Scientist: The site has a tryptophan on one of its loops, offering a broad aromatic face beside nonpolar strand residues and a pair of aspartates. The target is a DUF1905 domain-containing protein from Actinomycetes, possibly just one domain of it, and the binder is a nanobody.

Target sequence: MEEKKFTAKLETTADDGAWTYITWPESAEFFGTRKSVKVAGTIDGQEFKTSFLPMGGGVHMLPVKAAILSAIDKKAGDTVEVHLKERL

Starting nanobody: EVQLVESGGGLVQAGGSLRLSCAASGSISGFLLSRWYRQAPGKQRELVASILGDDMTNYVDSVKGRFTISRDNAENTLYLQMNSLKPEDTAVYYCWDLLAGDINVDYWGQGTQVTVSS

Co-folded model of the target and the binder:
Amino acid sequence: MEEKKFTAKLETTADDGAWTYITWPESAEFFGTRKSVKVAGTIDGQEFKTSFLPMGGGVHMLPVKAAILSAIDKKAGDTVEVHLKERL
Amino acid sequence: EVQLVESGGGLVQAGGSLRLSCAASGSISGFLLSRWYRQAPGKQRELVASILGDDMTNYVDSVKGRFTISRDNAENTLYLQMNSLKPEDTAVYYCWDLLAGDINVDYWGQGTQVTVSS
């Protein structure tokens, strides 16, 4: 997989606030699929391995774990830099 | 048409266990977000547990450590394992699923009764 960097805003689920995530509107085009895609990379330099989950309309969401949010001292509303390094 | 069918409810003594299942009838590509809700007589429906993707879970505090939500991708079935049941867990339990790949499409089950006797 080609490496990719982009910025995204941290969002939270509207009805329960249980999840912090980012969205990537170009994701299905980049990955060539509308199915889940497991990836490795960094968010503000913090390493992660997780899946982009399909939302519809060619958009995926990427959940961001609490440990990462704590390490970068950020919350919903803040902007992060995502660096996708490999597709797993 | 896709329908969700809950099963596994019933009457159980306090301290007992039940496992609820929610199977999708019909052809479905999968679910993005799944939840269990419950509604006791005369009360508002409340969220109990949720699962995002394969394994990201969340629980209301009153069931934390006692209930476990899970999904079997091979059977496309949502589960709620309920341990250490209490009379206050008595309710009709509903499953809810959000379609993967189209967040404007969701499905509700018709409910299964759980009754916990003291």

Numbering is sequential along each chain, with no antibody scheme. What kind of evidence do we have?

Colleague: Every verdict on binding comes from a computed interface, and the structures are likewise predicted, not measured. Each round makes substitutions in the nanobody and compares the result with the parent sequence, meaning the best design so far.

Scientist: Round one is Arg35Tyr + Gly101Leu. Arg35, in CDR1, forms salt bridges with the target's Asp15 and Asp16, while Gly101, in CDR3, makes a backbone hydrogen bond with target Pro54. How does it fare?

Colleague: It ranks lower, with no reliable placement on the target. Tyrosine cannot supply arginine's positive charge, and leucine may crowd a close backbone approach. Either could be responsible.

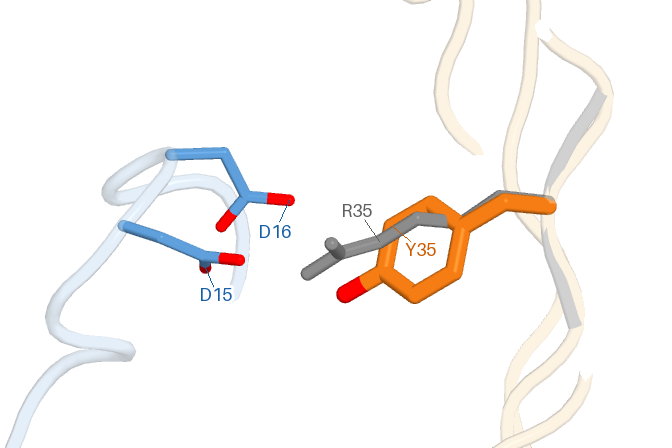
Arg35Tyr near target Asp15 and Asp16, overlaid on the parent's pose, with the old side chain gray, the new one orange and target residues blue. In every panel, a dashed line is a polar contact in that particular model; the text follows the consensus of the predictions, so the two can differ.

Scientist: Round two tries Met56Leu + Leu99Ile. Met56, in CDR2, rests against target Trp19 and Pro63. Leu99, in CDR3, has no consistent partner.

Colleague: The pair is predicted to weaken binding, and the pose becomes uncertain. Both substitutions are conservative, and the contacts don't explain the drop.

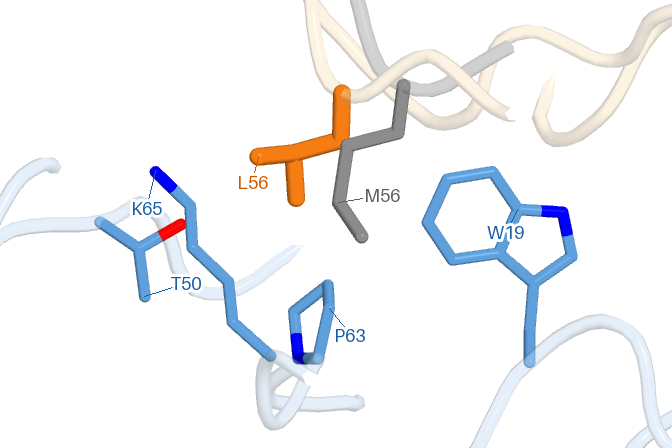
Met56Leu with target Trp19, Thr50, Pro63 and Lys65.

Scientist: What about Ile103Gly + Asn104Leu in CDR3 for round three? Ile103 touches target Met55 and shares a backbone hydrogen bond with it, whereas Asn104 makes no lasting contact.

Colleague: This variant is predicted to bind more tightly and becomes the parent sequence. Gly103 only grazes Met55, but Leu104 and the binder's Ala100 now lie against it. Glycine's flexibility may let the loop settle with nonpolar groups around the methionine, though the two substitutions can't be credited separately.

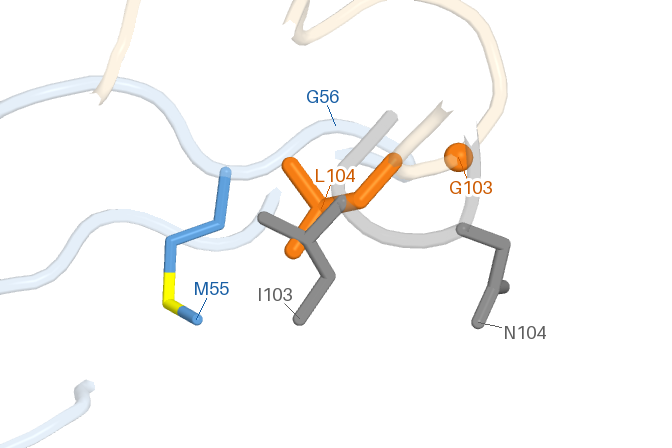
Ile103Gly + Asn104Leu beside target Met55 and Gly56, with the old binder overlaid on the new pose.

Scientist: Round four brings Leu52Ala + Asp102Ala. Leu52, in CDR2, nestles among target Trp19, Leu53, Met61 and Pro63. The backbone of Asp102, in CDR3, hydrogen-bonds to that of target Gly57.

Colleague: That ranks far lower, and no dependable pose emerges. Alanine probably leaves a gap in the hydrophobic patch, although losing the aspartate may also matter.

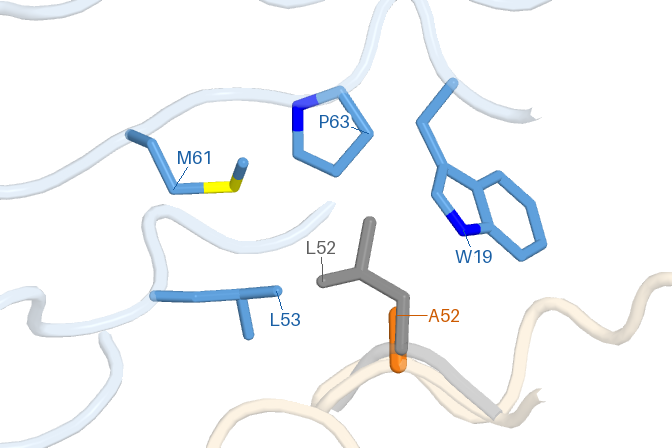
Leu52Ala amid target Trp19, Leu53, Met61 and Pro63, overlaid on the parent's pose.

Scientist: Round five applies Met56Leu + Leu99Ile to the current parent sequence. As before, Met56 meets target Trp19 and Pro63, and Leu99 has no regular partner.

Colleague: This time the pair is predicted to strengthen binding, and it is carried forward. Leu56 keeps both contacts, Ile99 stays unengaged, and the binder's Arg35 gains a hydrogen bond to the backbone of target Ala14. Since round two, only binder positions 103 and 104 have changed, so the pair's effect seems to depend on the surrounding CDR3.

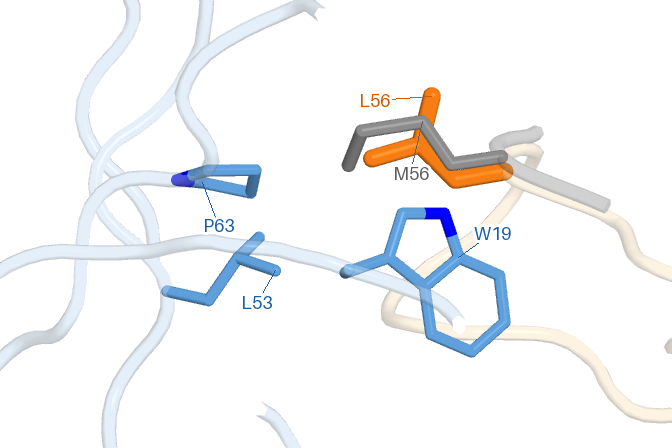
Met56Leu with target Trp19, Leu53 and Pro63.

Scientist: Round six combines Leu56Met + Asn58Thr + Leu104Asn. Leu56 touches target Trp19 and Pro63, Asn58 in CDR2 touches target Ala18 and Trp19, and Leu104 covers target Met55.

Colleague: The predicted complex is strongly destabilized. Met56 extends to target Val64 and Lys65, Thr58 keeps the old partners, and the binder's Asp54 and Asp55 pick up target Ser51 and Lys65. However, Asn104 leaves Met55, as do the binder's Leu32 and Ala100, and Arg35 loses its bond to Ala14. The new polar contacts apparently don't make up for uncovering the methionine.

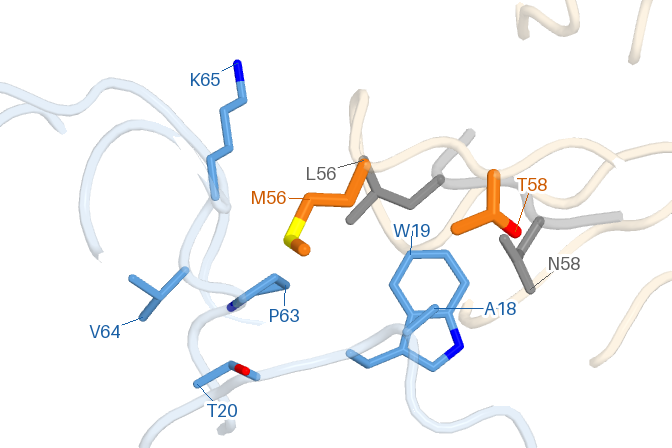
Leu56Met + Asn58Thr with target Ala18, Trp19, Pro63, Val64 and Lys65.

Scientist: In round seven we have Arg35Leu + Gly53Arg. Arg35 engages target Ala14, Asp15 and Asp16, and Gly53, in CDR2, just brushes target Leu53.

Colleague: Predicted binding is much weaker, without a trustworthy pose. Leucine cannot pair with the aspartates, and a large charged residue at binder position 53 may sit poorly beside the hydrophobic patch.

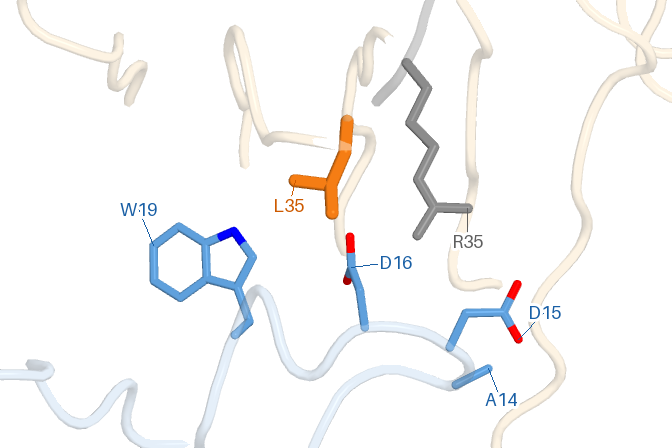
Arg35Leu with target Ala14, Asp15, Asp16 and Trp19.

Scientist: And Arg35Leu + Asp102Glu in round eight? That replaces the same arginine, along with the residue whose backbone bonds to target Gly57.

Colleague: It too ranks far lower and has no settled pose. Asp102Glu preserves its charge, so the lost salt bridges are the likelier cause, though neither substitution is tested alone.

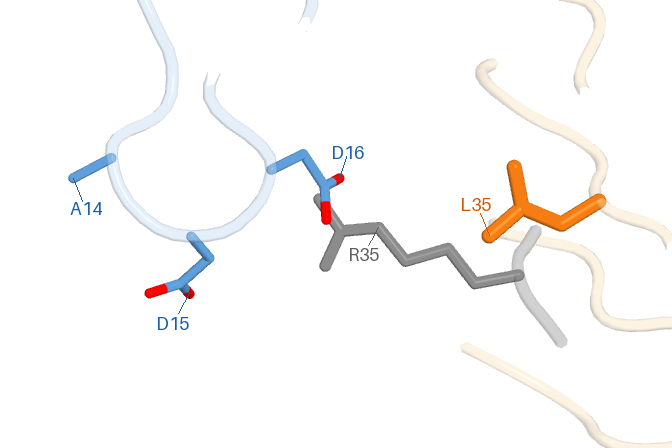
Arg35Leu facing target Ala14, Asp15 and Asp16.

Scientist: Round nine is Leu56Ile + Asn58Asp. Both original residues lean on target Trp19, with Leu56 also reaching Pro63 and Asn58 reaching Ala18.

Colleague: These are predicted to be very harmful. Ile56 touches Pro63 and target Lys65 but leaves Trp19, and Asp58 has no stable contact. The binder's Ala100 gains target Pro54, but Leu32 loses target Met55, and Arg35 loses target Ala14 and Asp16. Isoleucine's branching may fit the tryptophan poorly, and a new negative charge may be unwelcome near the acidic loop.

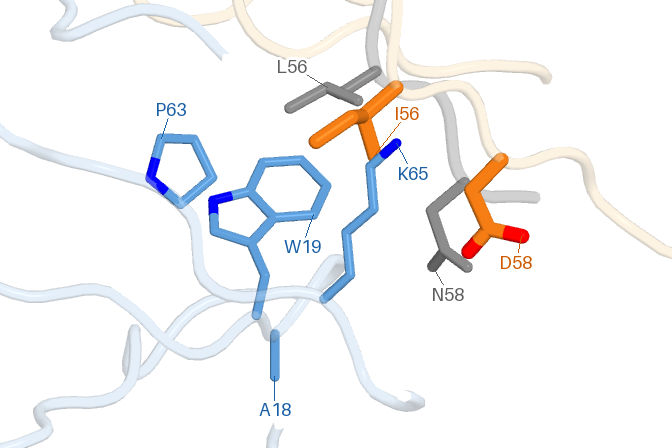
Leu56Ile + Asn58Asp with target Ala18, Trp19, Pro63 and Lys65.

Scientist: Round ten introduces Leu32Phe + Ile51Tyr. Leu32, in CDR1, sits against target Leu53, Met55 and Met61. Ile51, in CDR2, only skims target Trp19.

Colleague: The ranking falls a long way, and the binder can't be placed with confidence. The rings may be too bulky, either at the interface or within the nanobody itself.

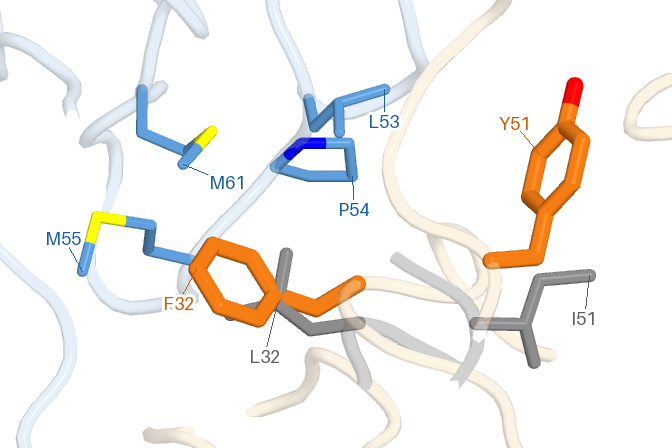
Leu32Phe + Ile51Tyr with target Leu53, Pro54, Met55 and Met61.

Scientist: How does Leu56Met + Leu104Lys do in round eleven? The first leucine contacts target Trp19 and Pro63, the second target Met55.

Colleague: It is predicted to bind more weakly. Met56 again adds target Val64 and Lys65, and the binder's Asp54 and Asp55 again find target Ser51 and Lys65. Lys104 hardly reaches Met55, Arg35 loses target Ala14 and Asp15, and framework Leu47 comes away from target Asp16. As in round six, the binder seems to shift toward Lys65 at the expense of more useful contacts.

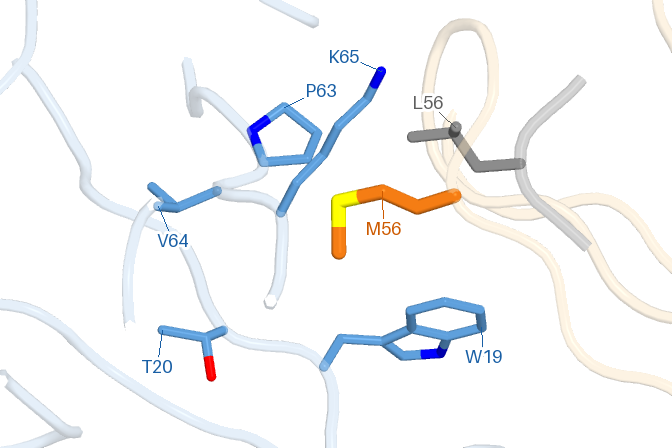
Leu56Met with target Trp19, Thr20, Pro63, Val64 and Lys65.

Scientist: Round twelve pairs Asn58Trp + Asp102Gln. Asn58 lies beside target Ala18 and Trp19, and Asp102 has its backbone bond to target Gly57.

Colleague: The variant ranks lower. Gln102 retains that bond, and Trp58 spreads across target Asp16, Gly17 and Trp19. Meanwhile Arg35 loses target Ala14 and Asp16, and Leu32 loses target Met55. The large ring may intrude on the arginine's approach to the loop.

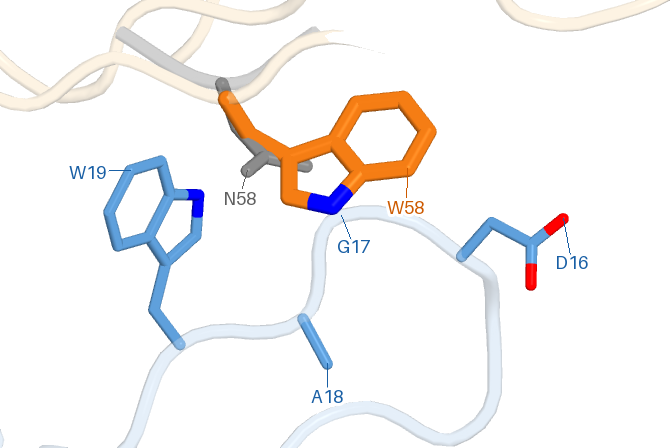
Asn58Trp with target Asp16, Gly17, Ala18 and Trp19.

Scientist: Round thirteen makes Ile51Leu + Leu52Asn + Asp102Glu. Ile51 grazes target Trp19, Leu52 occupies the patch between Trp19, Leu53, Met61 and Pro63, and Asp102 bonds to target Gly57.

Colleague: Together they are predicted to weaken binding greatly, leaving no credible pose. Asparagine is near leucine in size but polar, so burying it there is plausibly costly. The other substitutions may contribute.

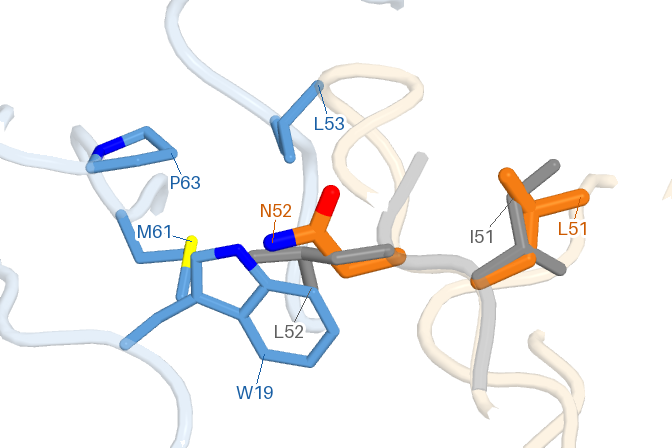
Leu52Asn + Ile51Leu with target Trp19, Leu53, Met61 and Pro63, overlaid on the parent's pose.

Scientist: For round fourteen it's Leu52Phe + Asn58Ala, changing that same leucine and the asparagine beside target Ala18 and Trp19.

Colleague: This ranks far below the parent sequence. Phe52 keeps Trp19, Met61 and Pro63 but trades target Leu53 for Tyr21, and Ala58 touches only Trp19. The binder's Ser29 gains target Pro54, and its Asp54 gains target Thr50 and Ser51. Yet binder Arg35, Leu47 and Ser50 lose target Ala14, Asp16 and Trp19, respectively. The ring may force the binder to sit differently.

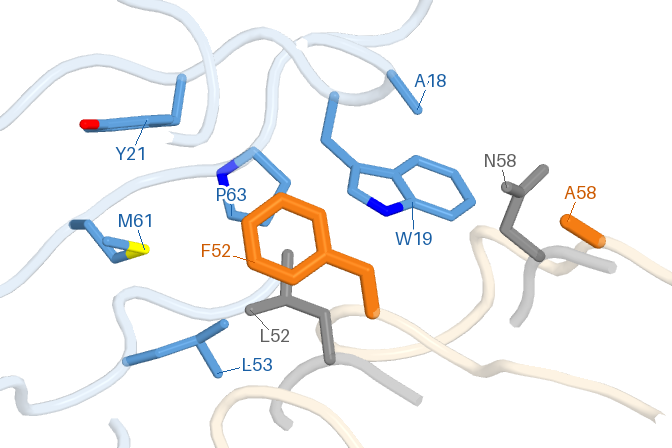
Leu52Phe + Asn58Ala with target Ala18, Trp19, Tyr21, Leu53, Met61 and Pro63.

Scientist: Round fifteen tries Leu52Trp + Asp102Ala, again at the hydrophobic patch and the backbone bond to target Gly57.

Colleague: Modelled binding is far weaker, with no convincing pose. Round four also carries Asp102Ala, so that substitution can't be cleared, but tryptophan probably overfills a space that suits leucine.

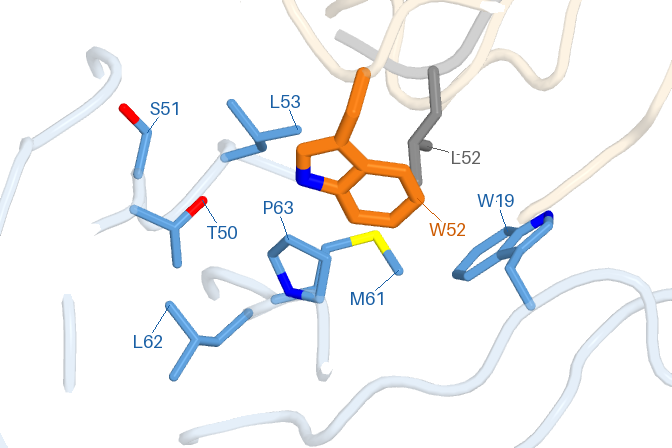
Leu52Trp with target Trp19, Leu53, Met61 and Pro63.

Scientist: Round sixteen is Leu32Met + Asn58Ile + Ala100His. Leu32 touches target Leu53, Met55 and Met61, Asn58 touches target Ala18 and Trp19, and Ala100 touches Met55.

Colleague: The set is predicted to be very harmful, and the pose is unresolved. Histidine might crowd Met55, but with three contact residues changed the cause is unclear.

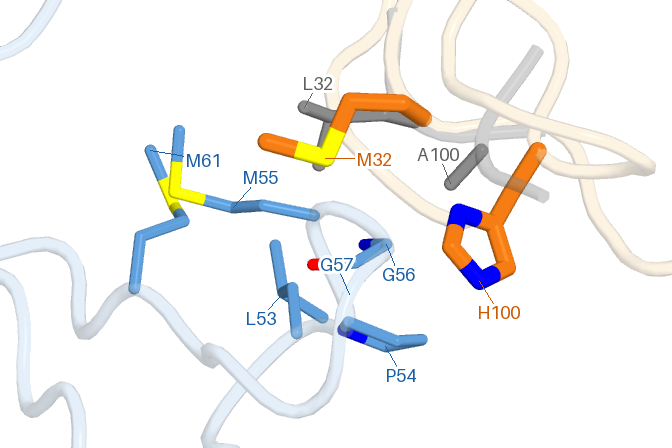
Leu32Met + Ala100His with target Leu53, Pro54, Met55 and Met61, overlaid on the parent's pose.

Scientist: What happens with Leu32Ala + Leu52Met + Leu104Met in round seventeen? Between them, these leucines cover target Trp19, Leu53, Met55, Met61 and Pro63.

Colleague: The design ranks much lower and lacks a reliable pose. All the replacements are nonpolar, so shape probably matters too: alanine is shorter than leucine, and methionine is unbranched and more flexible.

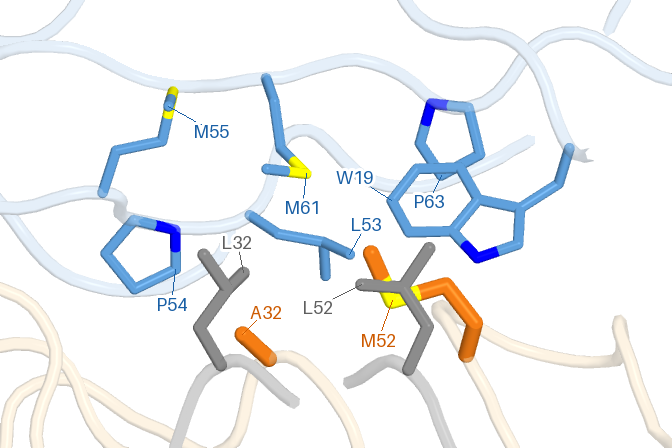
Leu52Met + Leu32Ala with target Trp19, Leu53, Met55, Met61 and Pro63.

Scientist: Round eighteen brings Gly30Ser + Thr57His + Asp106Ser. Gly30 in CDR1 and Asp106 in CDR3 have no consistent partners, and Thr57 in CDR2 brushes target Trp19.

Colleague: The combination is predicted to stabilize the complex and becomes the parent sequence. Ser30 lightly touches target Pro54, His57 still only brushes Trp19, and Ser106 stays unengaged. Those contacts don't explain the gain, which might come from loop shape or reduced negative charge.

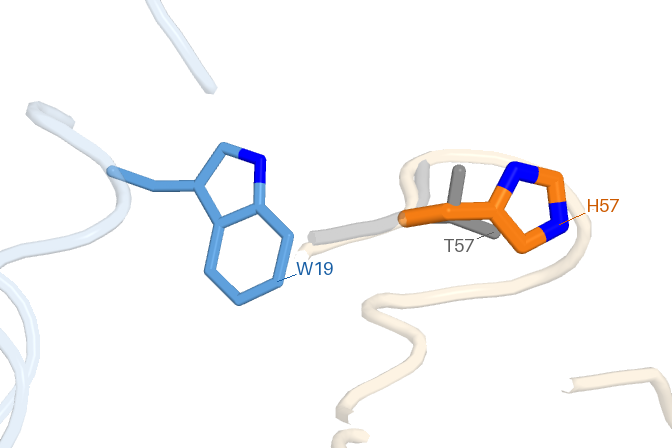
Thr57His beside target Trp19.

Scientist: Round nineteen is Arg35Ala + Leu56Phe. Arg35 holds target Ala14, Asp15 and Asp16, while Leu56 rests on target Trp19 and Pro63.

Colleague: It is predicted to bind far more weakly. Phe56 keeps both partners, but Ala35 makes no lasting contact, and the binder's Ser50 leaves Trp19. Losing the arginine's charge is the likeliest reason, consistent with its other replacements.

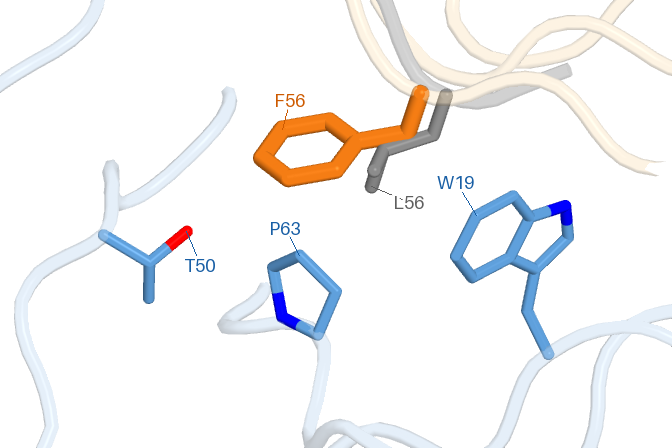
Leu56Phe with target Trp19, Thr50 and Pro63.

Scientist: Which design is best overall?

Colleague: The one from round eighteen, carrying Gly30Ser + Met56Leu + Thr57His + Leu99Ile + Ile103Gly + Asn104Leu + Asp106Ser. It ranks far higher than the start, and its interface is predicted with confidence.

Final nanobody: EVQLVESGGGLVQAGGSLRLSCAASGSISSFLLSRWYRQAPGKQRELVASILGDDLHNYVDSVKGRFTISRDNAENTLYLQMNSLKPEDTAVYYCWDLIAGDGLVSYWGQGTQVTVSS

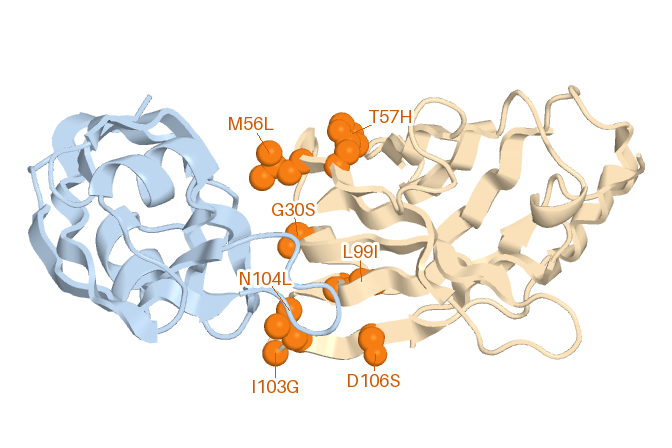
The whole final complex, with the target pale blue, the binder pale orange and side chains that differ from the start as orange spheres.

Scientist: So what does this target want from a binder?

Colleague: Substitutions always come in groups here, so preferences at single positions are inferences. The predictions favor arginine at binder position 35, pairing with target Asp15 and Asp16 and bonding to the Ala14 backbone, with framework Leu47 alongside. They favor leucine at 52, between target Trp19, Leu53, Met61 and Pro63, since every variant with a smaller, larger, polar or more flexible residue there ranks far lower.

Around target Trp19 they favor Leu56 and a modest, neutral Asn58, supported by the binder's Leu33 and Ser50. Target Met55 is best covered by the binder's nonpolar Leu32, Ala100 and Leu104, with a flexible Gly103 and the backbone of Gly101 and Asp102 bonding to target Gly57.

The predictions argue against removing the charge at binder position 35, putting aromatic rings at 32 or 52, placing an acid at 58 or making 104 polar. They also disfavor gaining contacts near target Lys65 at the cost of those with the acidic loop and Met55.